# Fitting a nanobody to an RCK domain

How does a protein cover an oily patch without stranding the polar groups around it? That was the problem posed by a site on an RCK N-terminal domain-containing protein from Chloroflexota, where phenylalanine, leucine and isoleucine side chains lay among serines and glutamates. Burying the first group generally pays, while burying the second costs energy unless new hydrogen bonds replace those made with water.

Every structure and binding effect described here was computed, not measured.

The target sequence: MRIWLIGADQAGTAALQQLRKNPDIEVVVSDAIEKPRAVEKRVIARVDYVESVTPANINQLARRVRPDIILIDRGALQRAFSRLSEGFAFAESIQNEIAAASDIPCITL

The starting nanobody: QVQLVESGGGLVQAGGSLRLSCAASGSISSLNIMGWYRQAPGKQRELVAAIHGVGNTAYADSVKGRFTLSRDNAKNTVYLQMNSLKPEDTAVYYCNVIASRQYWGQGTQVTVSS

A model of the two together, with the target as the first chain:
């Protein structure tokens, strides 16, 4: 079973730590930045892809990753907009569009 | 790959207005999340406005109510209308795709005199 984890901030890092306990699960990790929380906390040495996932590119990227399911760490996108007034609501709108555009089932963490 | 070019900067007195343009070399409908950034001398580049979809926008508190971000897909252009300009708005302004590894362009200089 292959899981694509989009974003390795607080919730994504916690999910990764749980998922790695099952040897039948392969986790592919992406984040828009090179050193997200999961890398800073040394849970993983590096992300598999440094990539900004959007509604426009999620299905193209999924054809490369070939996941059975997608997990989305909302905190990773919120990080990008934390400097803006109402940035969390803006990020949530984008996450909803990403999940809606995906051909692969998405779970938001 | 879509290239973005900033224009419309200049010298303006405090209280004045400018309209910045971000022209794309291809269709901006494929660029789903875009932002305007600014960098003043000796400071880090900061995101001041972002647009997603047709009309979802968000702004930094320092510019909210004064700056308006809009998108014209037919012209492949994103606009930043800047009103009630202050000397503190003096910076080089850049547009880019949010959370991208894309190269930064030269930007457009905005200078607000007191």

Numbering runs sequentially along each chain, following no antibody scheme, and mutations always belong to the binder. At the outset, binder Ile33, Ala50, His52 and Ala58 covered a patch formed by target Leu84, Phe90 and Ile94, while binder Tyr59, Asp61 and Lys64 hydrogen-bonded to target Ser85. Each trial modified the best design so far, which I'll call the baseline.

## The CDR2 face and the CDR3 edge

We begin with T57S/Y59Q. Binder Thr57 grazed target Phe90, and Tyr59 paired its backbone with that of target Ser85. Per the model, binding moved downward, and the pair was dropped. Both contacts survived, so they don't explain the loss, and neither mutation can be singled out.

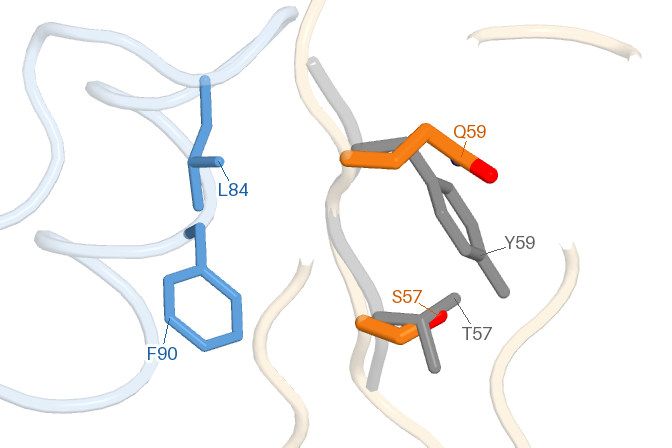
T57S/Y59Q beside target Leu84 and Phe90, with old side chains in gray, new ones in orange and target residues in blue. Each close-up shows one of several predicted models, with close polar atoms joined by dashes; the text goes by what most predictions agree on, which may be fewer bonds.

Next came A99L, at a CDR3 alanine that only brushed target Ala32 and Ser52. The mutation left predicted affinity about the same and was not kept. Leu99 made a backbone hydrogen bond to target Ser52, and binder Ile33 gained contact with target Phe90, apparently for little net benefit.

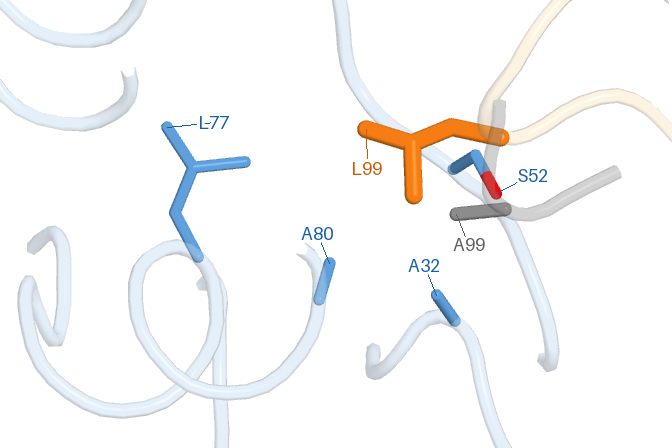
A99L with target Ala32, Ser52, Leu77 and Ala80.

A50R/Y59Q replaced an alanine resting on target Phe90 and the tyrosine paired with target Ser85. The change was predicted to hurt binding badly, and was discarded. The variant could not be placed reliably on the target. A long, charged arginine probably fitted poorly against the hydrophobic patch, although it was never tested alone.

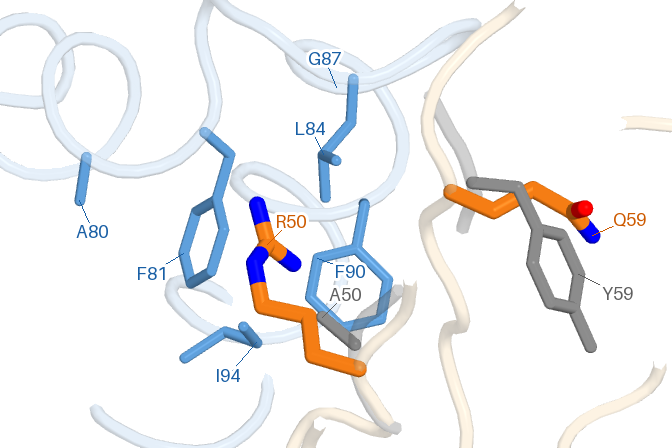
A50R/Y59Q laid onto the earlier design's pose, with target Ala80, Phe81, Leu84, Gly87, Phe90 and Ile94.

Now take N56I/R101K. Binder Asn56 hydrogen-bonded to target Ser93, while Arg101 had no consistent partner. Following these mutations, the modelled complex showed improved binding, and this became the baseline. Ile56 lay against target Phe90, trading a polar contact for a hydrophobic one, and Lys101 remained unengaged. Elsewhere, binder Ile33 reached target Phe90, and binder Ser100 paired its backbone with target Ser52. Any of these may have contributed.

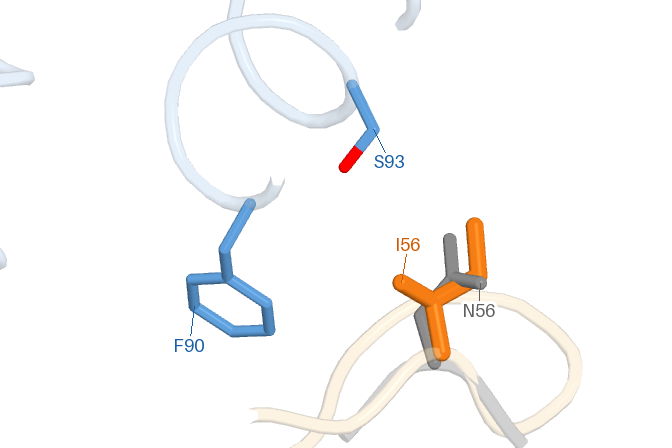
N56I beside target Phe90 and Ser93.

## CDR1 and the hydrophobic centre

L31K altered a CDR1 leucine that leaned on target Pro55 and Ala56. The variant was essentially no different from the baseline in computed binding, so the leucine stayed. Lysine kept the same contacts, perhaps because the hydrocarbon stretch of its side chain could stand in for leucine.

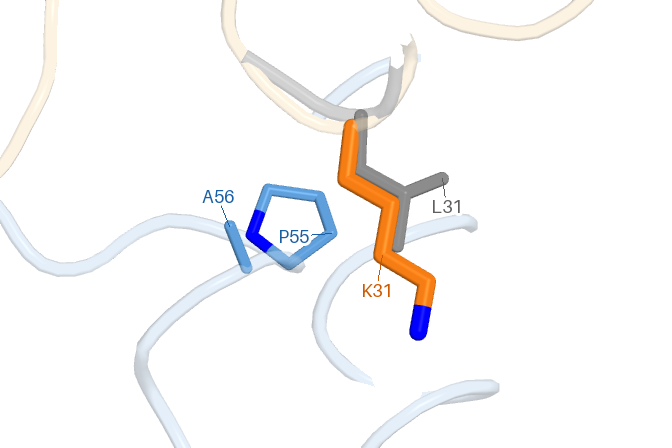
L31K beside target Pro55 and Ala56.

S29V/I33L/H52V spanned CDR1 and CDR2. Binder Ser29 skimmed target Ala56, and Ile33 sat against target Phe81, Phe90 and Ile94. Binder His52 contacted target Phe90, Ser93, Ile94 and Glu97, hydrogen-bonding to the serine. Relative to the baseline, the mutations made a far poorer predicted binder and were rejected. No dependable bound arrangement emerged. Reshaping the central positions 33 and 52 seems a likelier cause than the peripheral change at 29.

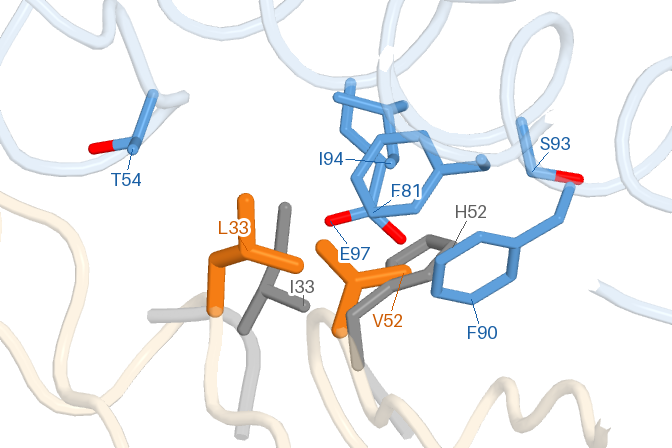
I33L and H52V among target Thr54, Phe81, Phe90, Ser93, Ile94 and Glu97.

A58L enlarged an alanine lying against target Leu84 and Phe90. Per the model, binding moved sharply downward, and the alanine was retained. The variant had no convincing placement. Leucine suits an oily surface chemically, so I'd infer that there was simply no room for it.

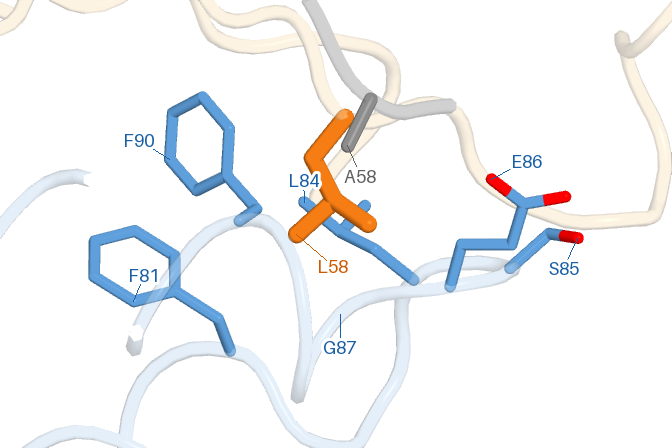
A58L superimposed on the earlier design's pose, with target Phe81, Leu84, Ser85, Glu86, Gly87 and Phe90.

## The target loop around Ser52

S100D put a charge on the CDR3 residue whose backbone bonded to that of target Ser52. The mutation severely compromised predicted affinity and was set aside. Asp100 lost the bond and made only glancing contact with target Glu51 and Asn57. In this variant, CDR3 may have slipped out of register with the target loop.

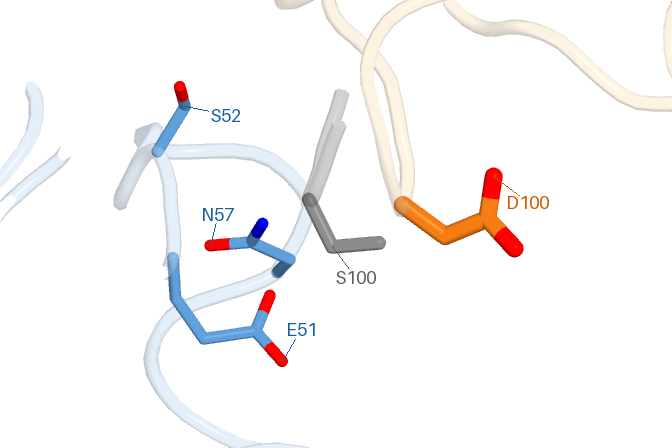
S100D with target Glu51, Ser52 and Asn57.

Then came L31K/I56N/S100D. In the baseline, Leu31 touched target Pro55 and Ala56, Ile56 touched target Phe90, and Ser100 held the backbone bond to target Ser52. Following the triple mutation, the complex showed improved computed binding, and all three were carried forward.

Binder Lys31 kept the leucine's contacts, Asn56 both touched target Phe90 and hydrogen-bonded to target Ser93, and this time Asp100 preserved the backbone bond. Binder Ala50 also gained contact with target Phe81. Notice that the aspartate was predicted to be damaging alone, yet was accommodated here. Its effect seems to have depended on whether the rest of the binder let that backbone pairing survive.

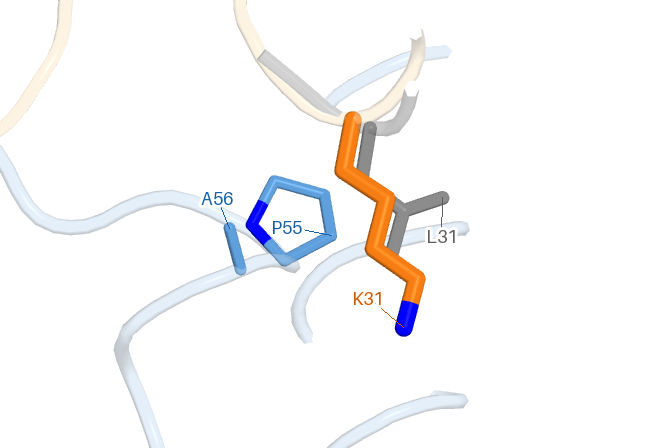
L31K next to target Pro55 and Ala56.

## Around target Phe90 and Ile94

I33A/Y59R/I98L changed the isoleucine covering target Phe81, Phe90 and Ile94, the tyrosine paired with target Ser85, and a CDR3 isoleucine that brushed target Ser52, Thr54 and Phe81. The change greatly hurt modelled binding and was dropped.

Ala33 scarcely reached target Phe90 and Ile94, although Arg59 kept the backbone bond and Leu98 met target Thr54. Binder Lys31 left target Pro55 and Ala56 for a salt bridge with target Glu97, binder His52 bonded to target Ser93, and binder Ala50 lost target Phe81. The new polar contacts probably could not repay the lost hydrophobic packing.

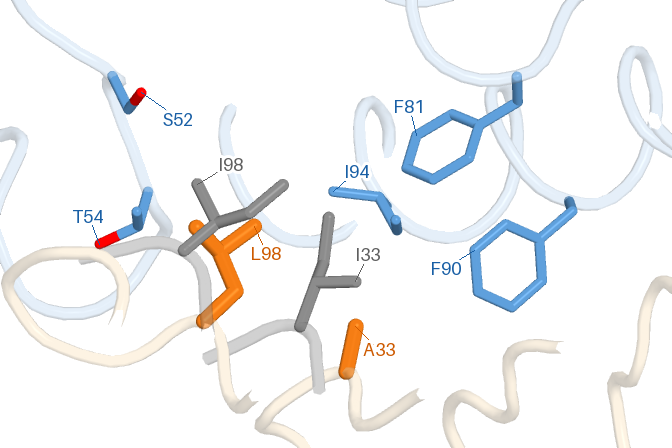
I33A and I98L with target Ser52, Thr54, Phe81, Phe90 and Ile94.

I33L, on its own, swapped that same isoleucine on target Phe81, Phe90 and Ile94 for its isomer. It made the nanobody a far poorer predicted binder, so isoleucine stayed. Leucine touched the same residues, and binder Ala99 gained a backbone hydrogen bond to target Asn57. But binder Lys31 lost target Pro55, Ala50 lost target Phe81, and Asp100 lost its bond to target Ser52. Moving a branch point by one carbon apparently changed how the whole binder sat.

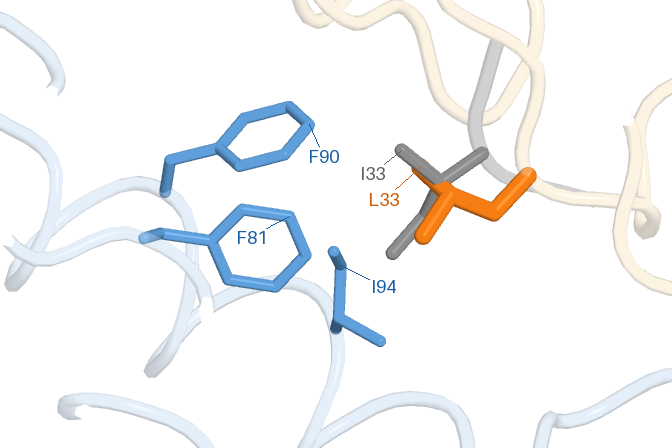
I33L against target Phe81, Phe90 and Ile94.

H52Y replaced the CDR2 histidine lying on target Phe90, Ile94 and Glu97. Per the model, binding moved upward, giving a new baseline. Tyrosine kept those contacts, extended to target Pro55 and hydrogen-bonded to target Glu97. The gain belonged to this mutation alone, plausibly because a larger ring tipped with a hydroxyl suited a spot where hydrophobic surface met a carboxylate. Binder Lys31 gave up its packing against target Ala56 along the way.

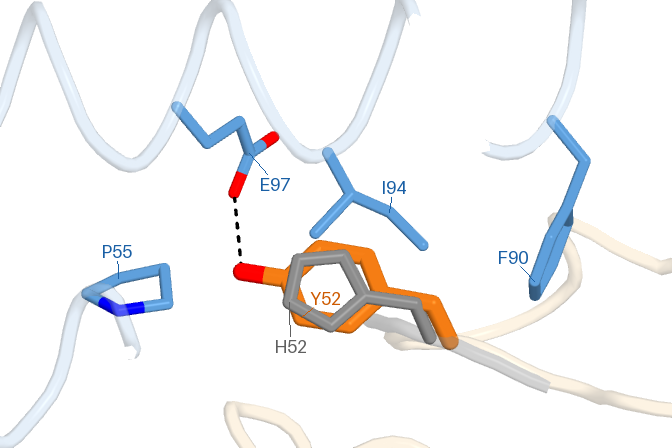
H52Y with target Pro55, Phe90, Ile94 and Glu97.

K101R restored the original arginine where lysine lightly touched target Ser52. The mutation left predicted affinity roughly as it was, and lysine was kept. Arginine made the same faint contact, as one might expect when exchanging positive side chains at the fringe.

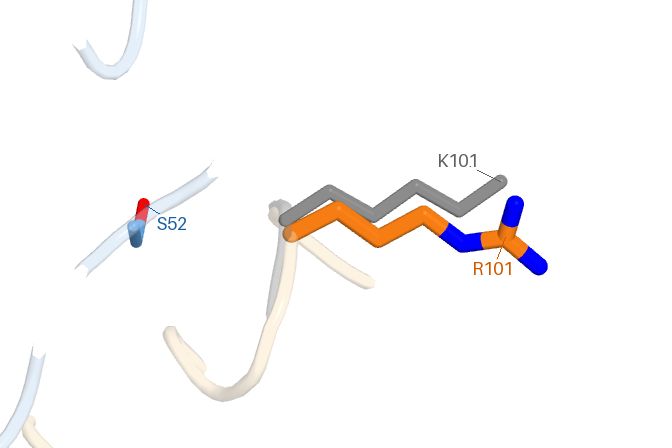
K101R near target Ser52.

I33L/A50L altered binder residues that both contacted target Phe81 and Phe90, with Ile33 also on target Ile94. The change was computed to hurt binding severely and was rejected. The model found no reliable way to seat this variant. Crowding at position 50 was plausible, but I33L had already been damaging alone, so we can't assign a cost to A50L.

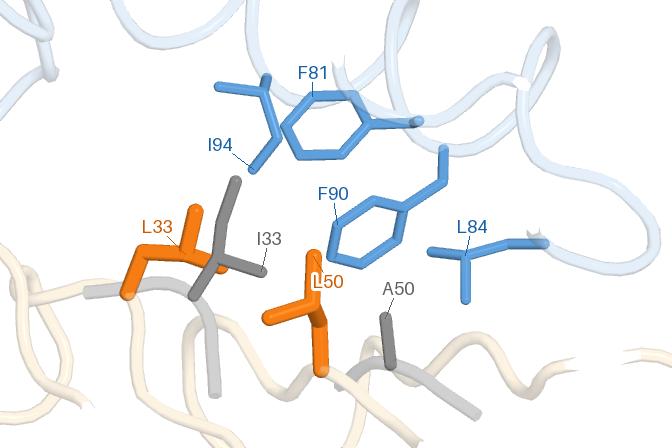
I33L/A50L among target Phe81, Leu84, Phe90 and Ile94.

## The rim at target Ser93

In N56W/T57V/K101G, the outgoing Asn56 touched target Phe90 and bonded to target Ser93, while Thr57 and Lys101 grazed target Phe90 and Ser52, respectively. Following these mutations, the modelled complex showed impaired binding, and the baseline stood. Trp56 spread over target Ser93, Ile94 and Glu97, without the hydrogen bond or the phenylalanine contact. Val57 and Gly101 stayed marginal. The exchange at position 56 may have been unfavorable, though glycine could also have loosened CDR3.

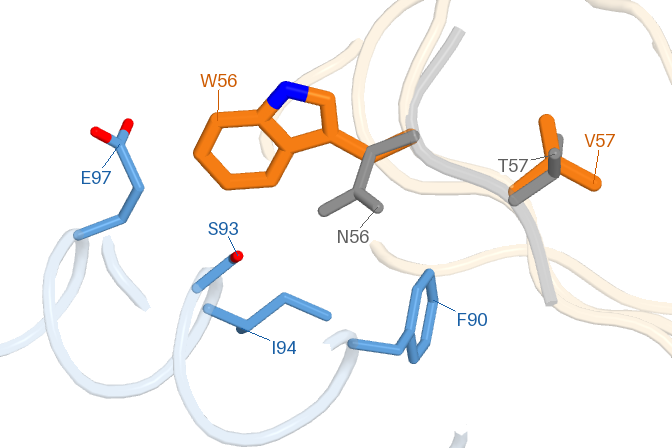
N56W and T57V with target Phe90, Ser93, Ile94 and Glu97.

N56Q/K101R lengthened that same amide, next to target Phe90 and Ser93, and again replaced the lysine near target Ser52. The variant was about equal to the baseline in predicted binding and was not adopted. Gln56 kept the bond to target Ser93 but no longer lay on target Phe90, and Arg101 remained peripheral. Retaining the hydrogen bond may have been enough here.

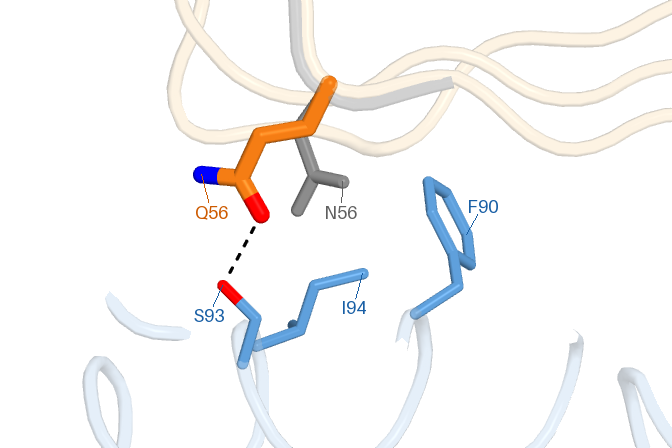
N56Q beside target Phe90, Ser93 and Ile94.

## Between the target loop and helix

K31I/Y52H/I98Y changed all three CDRs. Binder Lys31 skimmed target Thr54, Pro55 and Ala56, and Ile98 skimmed target Ser52, Thr54 and Phe81. Binder Tyr52 covered target Pro55, Phe90, Ile94 and Glu97. The mutations made a much poorer binder in the model and were discarded.

Ile31 found no steady partner. His52 still hydrogen-bonded to target Glu97 but lost target Pro55. Tyr98 pressed on target Phe81, while binder Ala50 lost that ring and Asp100 lost its bond to target Ser52. Perhaps the bulk at position 98 displaced CDR3, compounding the return to histidine.

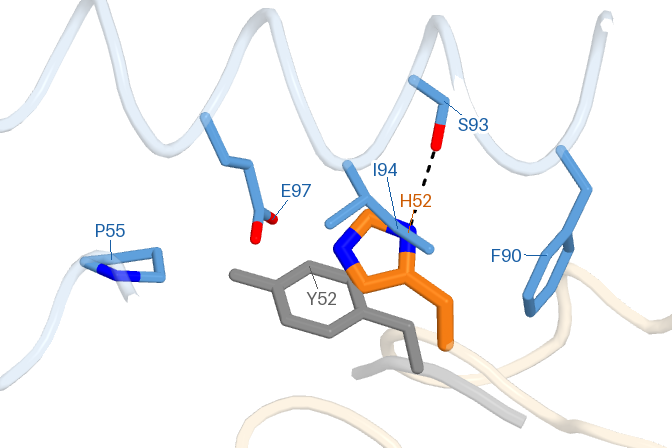
Y52H with target Pro55, Phe90, Ser93, Ile94 and Glu97.

D100P replaced the aspartate whose backbone paired with target Ser52. Relative to the baseline, it made a poorer predicted binder, so aspartate remained. Pro100 rested on target Thr54 and binder Ile98 on target Phe81, but the backbone bond was gone. Proline restricts the backbone and lacks an amide hydrogen, either of which could have prevented the pairing.

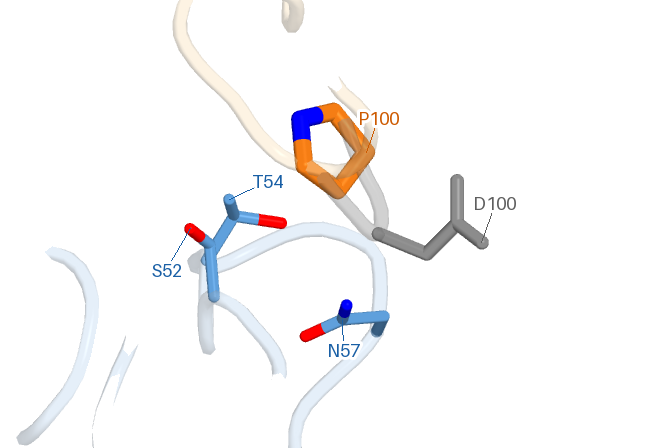
D100P near target Ser52, Thr54 and Asn57.

Y52P removed the ring that spanned target Pro55, Phe90 and Ile94 and bonded to target Glu97. Per the model, binding fell steeply, and tyrosine was retained. Proline packed only against target Phe90. Binder Val54 reached target Glu97 and Ile98 reached target Phe81, but binder Leu47 and Ala50 lost target Phe81, and Asn56 lost target Phe90. Losing the aromatic side chain, and perhaps bending CDR2, probably unsettled the central packing.

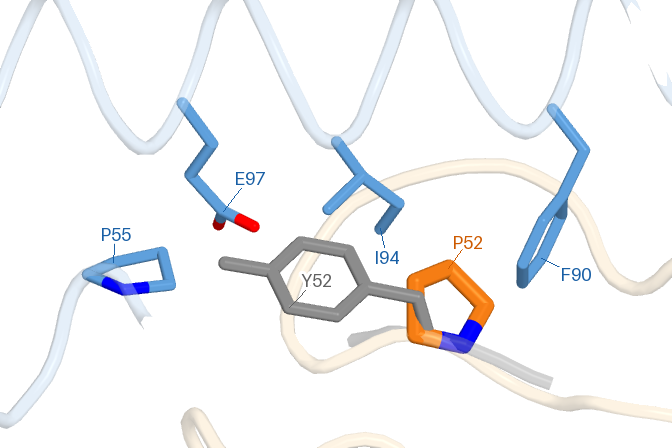
Y52P with target Pro55, Phe90, Ile94 and Glu97.

## The interface as a whole

The best design was the baseline established by H52Y. It differed from the start by L31K/H52Y/S100D/R101K and was predicted to bind far better, with a confidently modelled interface.

Its sequence: QVQLVESGGGLVQAGGSLRLSCAASGSISSKNIMGWYRQAPGKQRELVAAIYGVGNTAYADSVKGRFTLSRDNAKNTVYLQMNSLKPEDTAVYYCNVIADKQYWGQGTQVTVSS

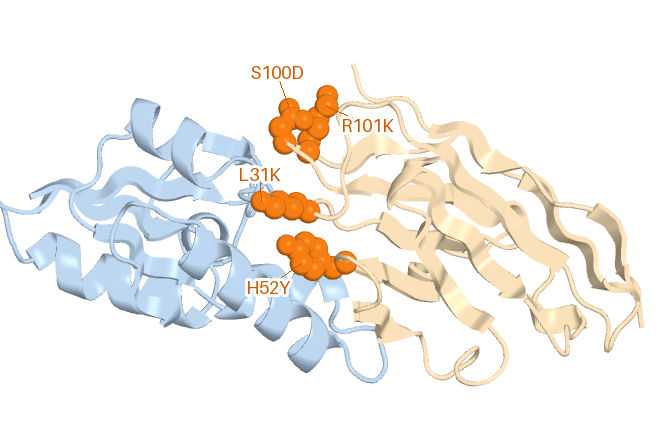
The whole final complex, with the target in pale blue, the binder in pale orange and side chains that differ from the start as orange spheres.

So what did this target want? The predictions favored a closely fitted hydrophobic centre, with binder Ile33, Leu47, Ala50 and Ala58 covering target Phe81, Leu84, Phe90 and Ile94. At binder position 52 they favored tyrosine, reaching from target Pro55 to a hydrogen bond with target Glu97.

Around that centre, the favored design paired the backbones of binder Tyr59 and Asp100 with target Ser85 and Ser52, respectively. Binder Asp61 bonded to target Ser85 and Lys64 formed a salt bridge with target Glu86, though neither binder residue was varied, nor was Leu47. Binder position 31 accepted leucine or lysine, 101 accepted lysine or arginine, and 56 took an amide or isoleucine, depending on the accompanying mutations.

The predictions argued against replacing binder Ile33, even with leucine, against enlarging Ala58, and against proline at 52 or 100. They also disfavored bulk at position 50, on the weaker evidence of combined mutations, and changes that broke the backbone pairing with target Ser52, even when new contacts appeared in its place.